The target is a cysteine-rich protein from Vibrio that contains a CPXCG motif, though the sequence used here may be just one domain of it. The site spans strands dotted with acidic and aromatic residues, a loop between strands, and the C-terminal tail.

Target sequence: MKKMIGRTIECPHCGHHVPVSFDTSLGSEEFYDDCPACCNPIHFNLNVDEQNNDVDIYVDADDEQYF

The binder is an 85-residue miniprotein that meets this site with its first and second helices.

Starting design: SAYERRAIRVFKMIRRLMSIALKARANWDNLSRKKRRKVKKKLRRMIRIIERTLRKLMGKSSLFYEAARMYREAKRFAEENVLNQ

Computed backbone of the complex, before any changes:
Amino acid sequence: MKKMIGRTIECPHCGHHVPVSFDTSLGSEEFYDDCPACCNPIHFNLNVDEQNNDVDIYVDADDEQYF
Amino acid sequence: SAYERRAIRVFKMIRRLMSIALKARANWDNLSRKKRRKVKKKLRRMIRIIERTLRKLMGKSSLFYEAARMYREAKRFAEENVLNQ
Repeated sequence: MKKMIGRTIECPHCGHHVPVSFDTSLGSEEFYDDCPACCNPIHFNLNVDEQNNDVDIYVDADDEQYF
Repeated sequence: SAYERRAIRVFKMIRRLMSIALKARANWDNLSRKKRRKVKKKLRRMIRIIERTLRKLMGKSSLFYEAARMYREAKRFAEENVLNQ
């Protein structure tokens, strides 16, 4: 399986199409990283299925207004 | 270099965890019960993500030793001031 993959995602906050690279070497992971256009944190789910050589990326805003 | 990028992301998540916990403490008495429950859920989610990430990365680079120390402080703060309230 290729360790680094590229995807274009749509920022859930601002709609900007963002090219992102993912390191799949450690398998599936969940993380936050900032949108380069609007600077808001994007919640990422990277799902790696090594048996089927599949990688799925899901994003959401994880938008919480508590303060 | 690859571990440096991963470390930067982990440091950002830890700083965000601490920032949310600080704001929650500062505003605690003004938060509704529903908002208190939601902020606790958010903090617990971030803690799980950071711990899982560090567990996979510990031993790969000395950078994650410092990240783990920062995380432990942020987690303790969040527990004492928000999650255990």

All structures and outcomes here are model predictions, with no experimental testing behind them. Each round mutates the running best, which is initially the starting design. Mutated residues always belong to the binder, and the partners they touch belong to the target.

Round 1 tries R9Y on the first helix, where the arginine forms salt bridges with target E29 and D33 and rests against F31. The mutation is expected to hurt badly. No reliable binding arrangement emerges, probably because a neutral ring cannot replace a positive charge between acidic side chains.

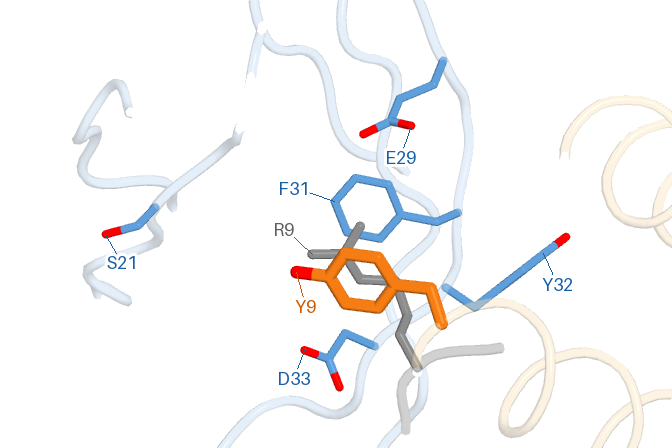
R9Y near target E29, F31 and D33, with the old side chain gray, the new one orange and target residues blue. Here and below, any dashes link polar atoms that lie close in one sampled model; the description keeps to bonds found in a majority of the models.

Round 2 combines K12S and N27P on the first helix. K12 pairs with target D33, while N27 touches F67 in the tail. The calculation disfavors the combination. Serine only grazes D34, and proline still meets F67. Either the lost charge or proline's strain on the helix could be responsible.

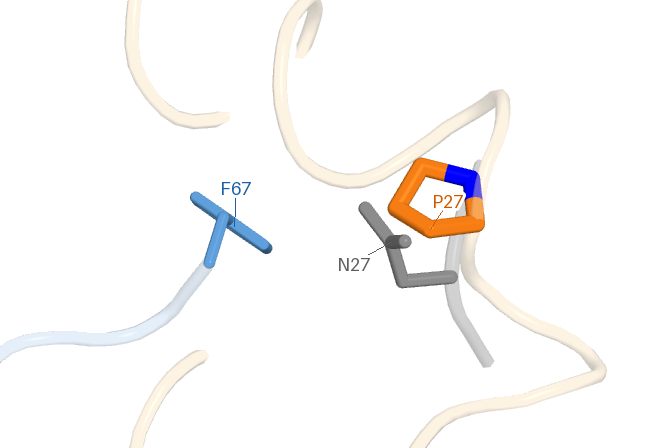
N27P beside target F67.

Round 3 moves to the second helix with K42Q and I49G. K42 hydrogen-bonds to target Y32 and pairs with D62, and I49 lies against E30 and Y32. The result is strongly disfavored, and the binder cannot be placed with confidence. Lost charge, lost packing and glycine's flexibility are all plausible causes.

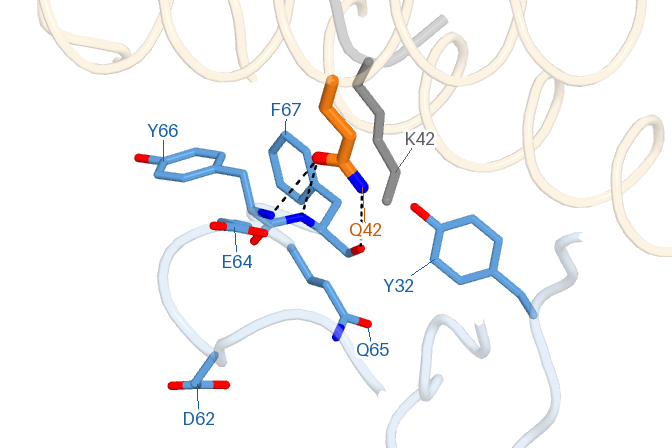
K42Q among target Y32, D62, E64 and Y66.

Round 4 joins R9Y with K38Y, replacing the arginine beside target E29, F31 and D33 and a second-helix lysine that leans on Y66. This is expected to hurt severely, and it yields no dependable complex. R9Y did that alone, so we learn little about K38Y.

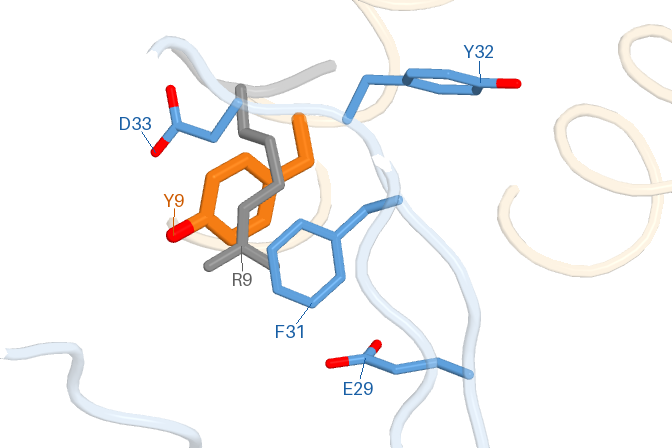
R9Y with target E29, F31, Y32 and D33.

Round 5 tests V39Y and R45D on the second helix. V39 touches target Y66, while R45 forms salt bridges with E30 and D62 and hydrogen-bonds to H43. The calculation is essentially indifferent, so the running best stays. D45 finds no stable partner, but binder Y39, I20 and K23 make new contacts with F67, which may offset the loss.

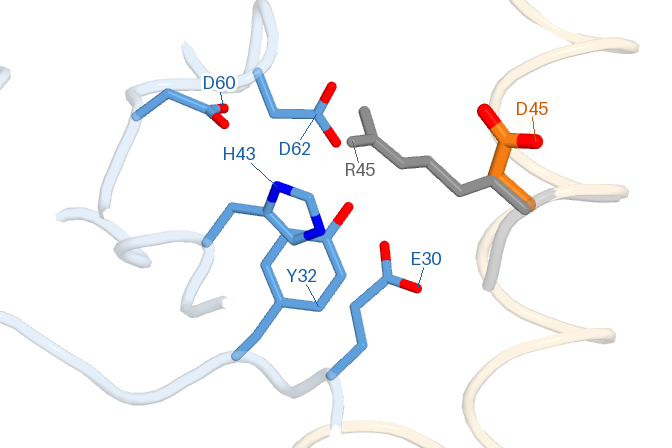
R45D near target E30, H43 and D62.

Round 6 makes M13Y, where the first-helix methionine nestles against target F31 and Y32. The mutation is expected to hurt. Tyrosine keeps those neighbors and hydrogen-bonds to E30, but the binder shifts, breaking its R6 salt bridge to D23 and its R9 bridge to D33. The rigid ring may fit only at the expense of these pairings.

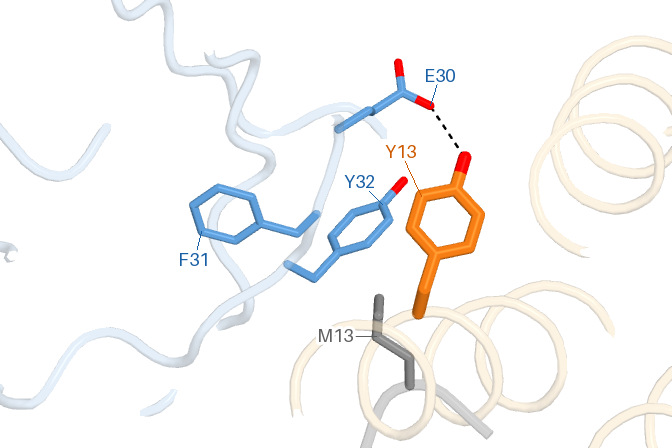
M13Y against target E30, F31 and Y32.

Round 7 tries R45Y, replacing the arginine that engages target E30, H43 and D62. The calculation strongly disfavors it. Tyrosine offers only a hydrogen bond to E30, and binder R6 and R9 lose their bridges to D23 and E29. A bulky neutral ring seems to disturb the interface well beyond its own position.

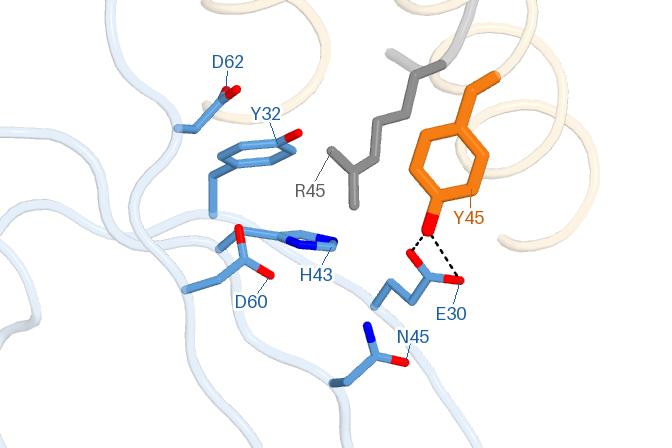
R45Y amid target E30, Y32, H43 and D62.

Round 8 makes R45D alone, again removing the partner of target E30, H43 and D62. This is expected to hurt. Aspartate makes no lasting contact and is probably repelled by the nearby acids. Comparison with round 5 suggests that V39Y was compensating there.

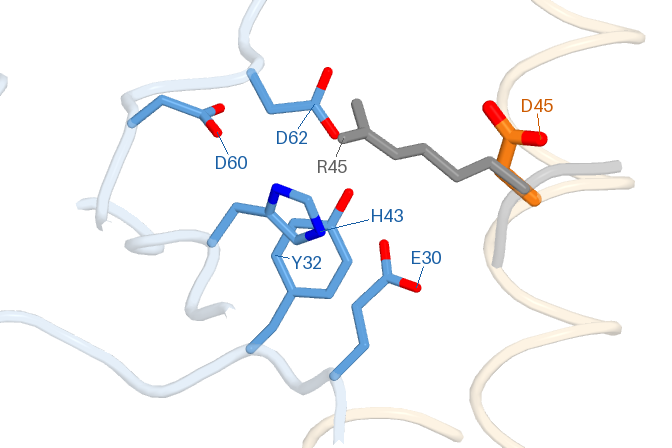
R45D with target E30, H43, D60 and D62.

Round 9 introduces K35R at a second-helix lysine resting on target Y66. It is expected to make little difference and is not kept. Arginine also lies against Y66, so either long, positive side chain appears to serve.

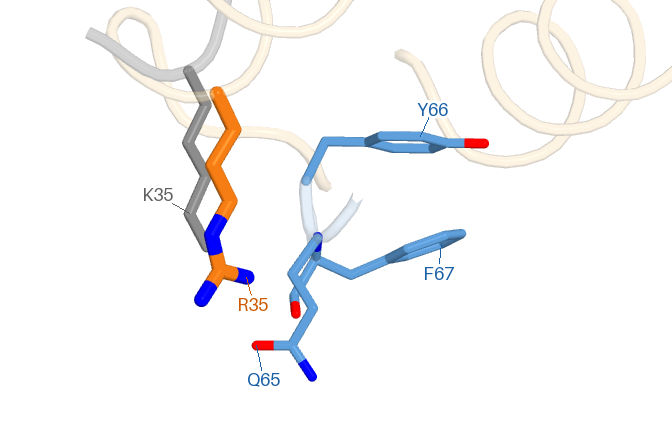
K35R beside target Q65, Y66 and F67.

Round 10 pairs R6H with K42L. On the first helix, R6 bridges to target D23 and E29 and hydrogen-bonds to the D23 backbone, while K42 engages Y32 and D62. The calculation disfavors the pair. Histidine hydrogen-bonds to D23 and touches L26, and leucine contacts Y32, D63 and Y66. These contacts apparently do not repay the lost salt bridges.

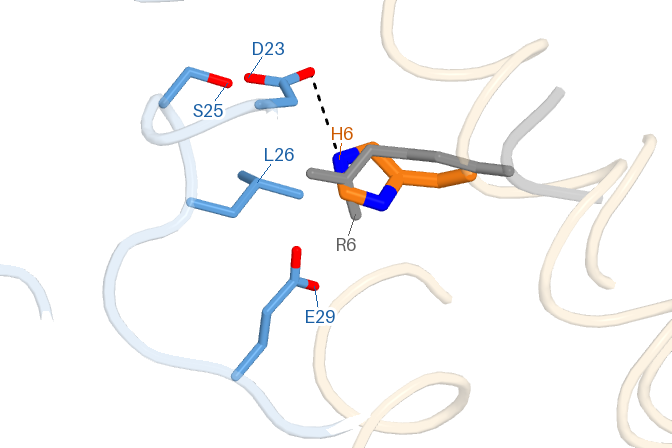
R6H near target D23, L26 and E29.

Round 11 tests R16T and L31P. R16, on the first helix, pairs with target D34 and touches P41, and L31, in the connecting loop, meets F67. The outcome is roughly neutral, and neither mutation is kept. Threonine retains P41 and proline retains F67, hinting that the D34 salt bridge is dispensable.

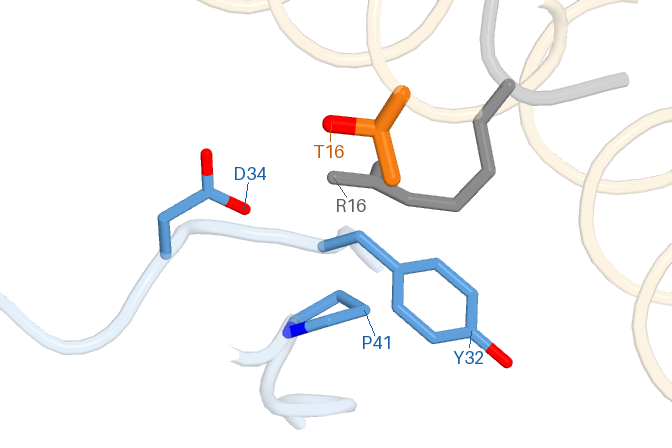
R16T with target Y32, D34 and P41.

Round 12 makes I49D, where isoleucine sits against target E30 and Y32. This is expected to hurt greatly, with no trustworthy placement of the binder. Aspartate likely gives up nonpolar packing on Y32 while bringing a negative charge next to E30.

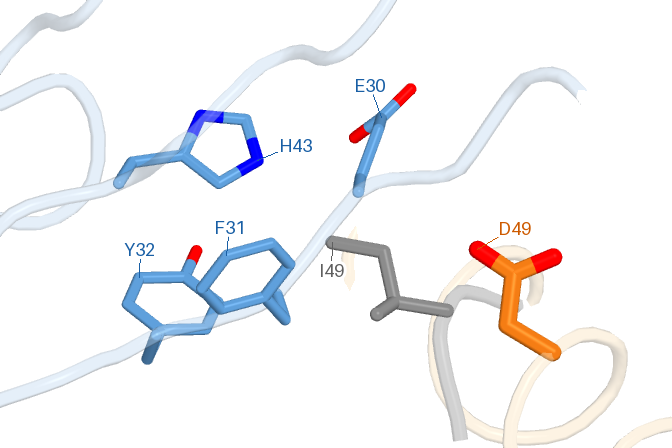
I49D near target E30, Y32 and H43.

Round 13 combines N27H, at the asparagine touching target F67, with R45K, at the arginine engaging E30, H43 and D62. The calculation favors this design, which becomes the running best. Histidine lies against F67, and lysine keeps the H43 contact and the D62 salt bridge. A ring may suit F67, or lysine may fit its niche better, but the effects cannot be separated.

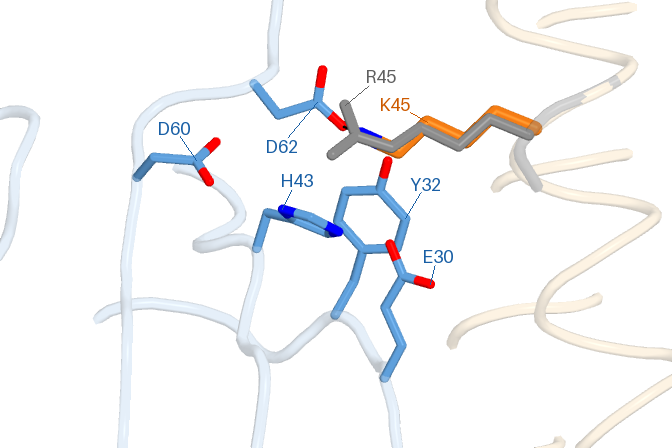
R45K among target E30, H43 and D62.

Round 14 applies H27Y to the new histidine beside target F67. It is expected to help and is carried forward along with K45. Tyrosine stays on F67, perhaps offering a broader aromatic surface. Far along the helix, binder A2 and Y3 now reach L26 and R5 pairs with D23, although some other contacts drop away.

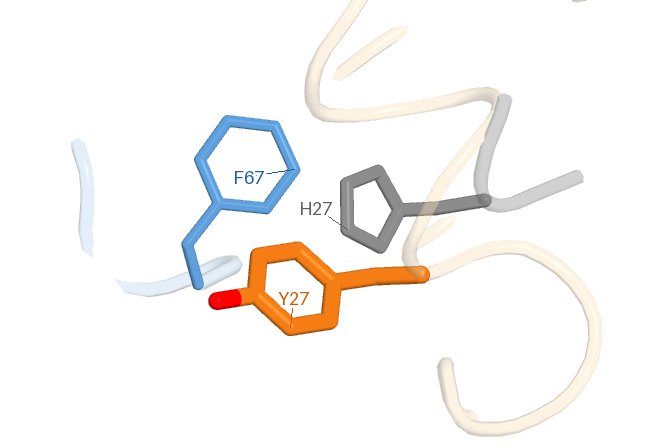
H27Y beside target F67.

Round 15 tries K35D at the lysine lying on target Y66. The calculation strongly disfavors it. Aspartate hardly reaches Y66, and the recent contacts at the binder's N-terminus disappear. Since arginine was tolerated here, length, positive charge or both probably matter beside the acidic tail.

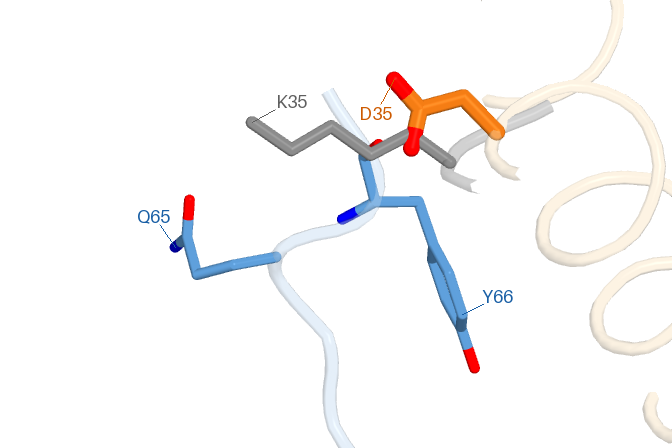
K35D near target Q65 and Y66.

Round 16 makes I20V and I49V. I20, on the first helix, touches target F67, and I49 meets E30 and Y32. Together they are expected to hurt substantially. V49 keeps its partners, whereas V20 only brushes F67. Looser packing is a plausible cause, though either position could be responsible.

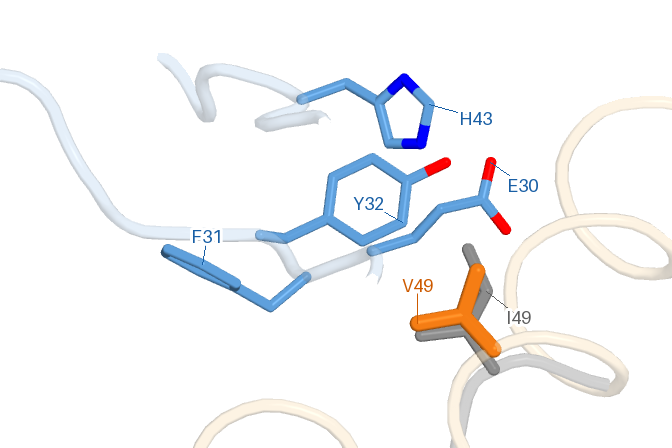
I49V with target E30, Y32 and H43.

Round 17 combines K12A, at the lysine paired with target D33, and L31I, at the loop leucine against F67. The calculation heavily disfavors them. Alanine has no consistent partner, while isoleucine still touches F67. The missing salt bridge is a suspect, as in round 2, but K12 was never changed alone.

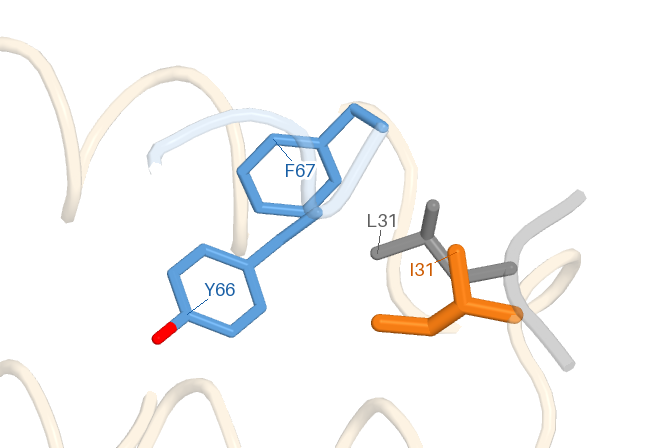
L31I beside target Y66 and F67.

The best design overall comes from round 14 and differs from the start by N27Y and R45K.

Final design: SAYERRAIRVFKMIRRLMSIALKARAYWDNLSRKKRRKVKKKLRKMIRIIERTLRKLMGKSSLFYEAARMYREAKRFAEENVLNQ

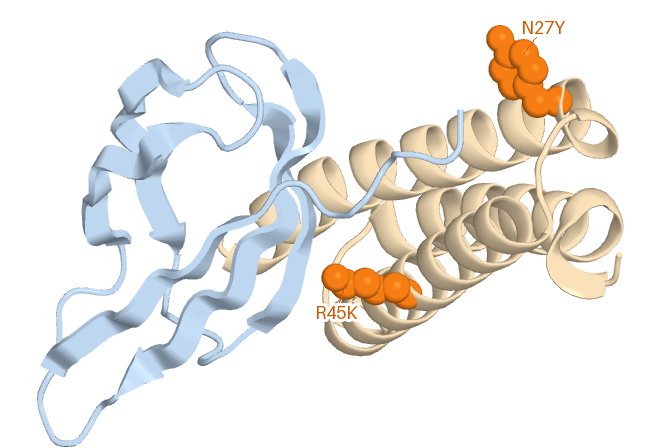
The final complex, with the target pale blue, the binder pale orange, and the N27Y and R45K side chains as orange spheres.

Against this target, the predictions favor positive side chains facing the acids and snug packing around the aromatic rings. On the binder's first helix, R6, R9 and K12 cover target D23, E29 and D33, with the clearest evidence for R9. On the second, K42 and K45 face D62, and position 35 accepts lysine or arginine beside Y66.

For packing, the calculations favor keeping binder M13 and I49 against target Y32, and surrounding F67 with I20, L31 and a tyrosine at position 27. They argue against aspartate at binder positions 35, 45 and 49, against tyrosine at 9, 13 and 45, and against shortening I20 and I49 together. An added aromatic ring is expected to help beside the target's terminal F67, while the strands appear better served by flexible, positive side chains and aliphatic packing.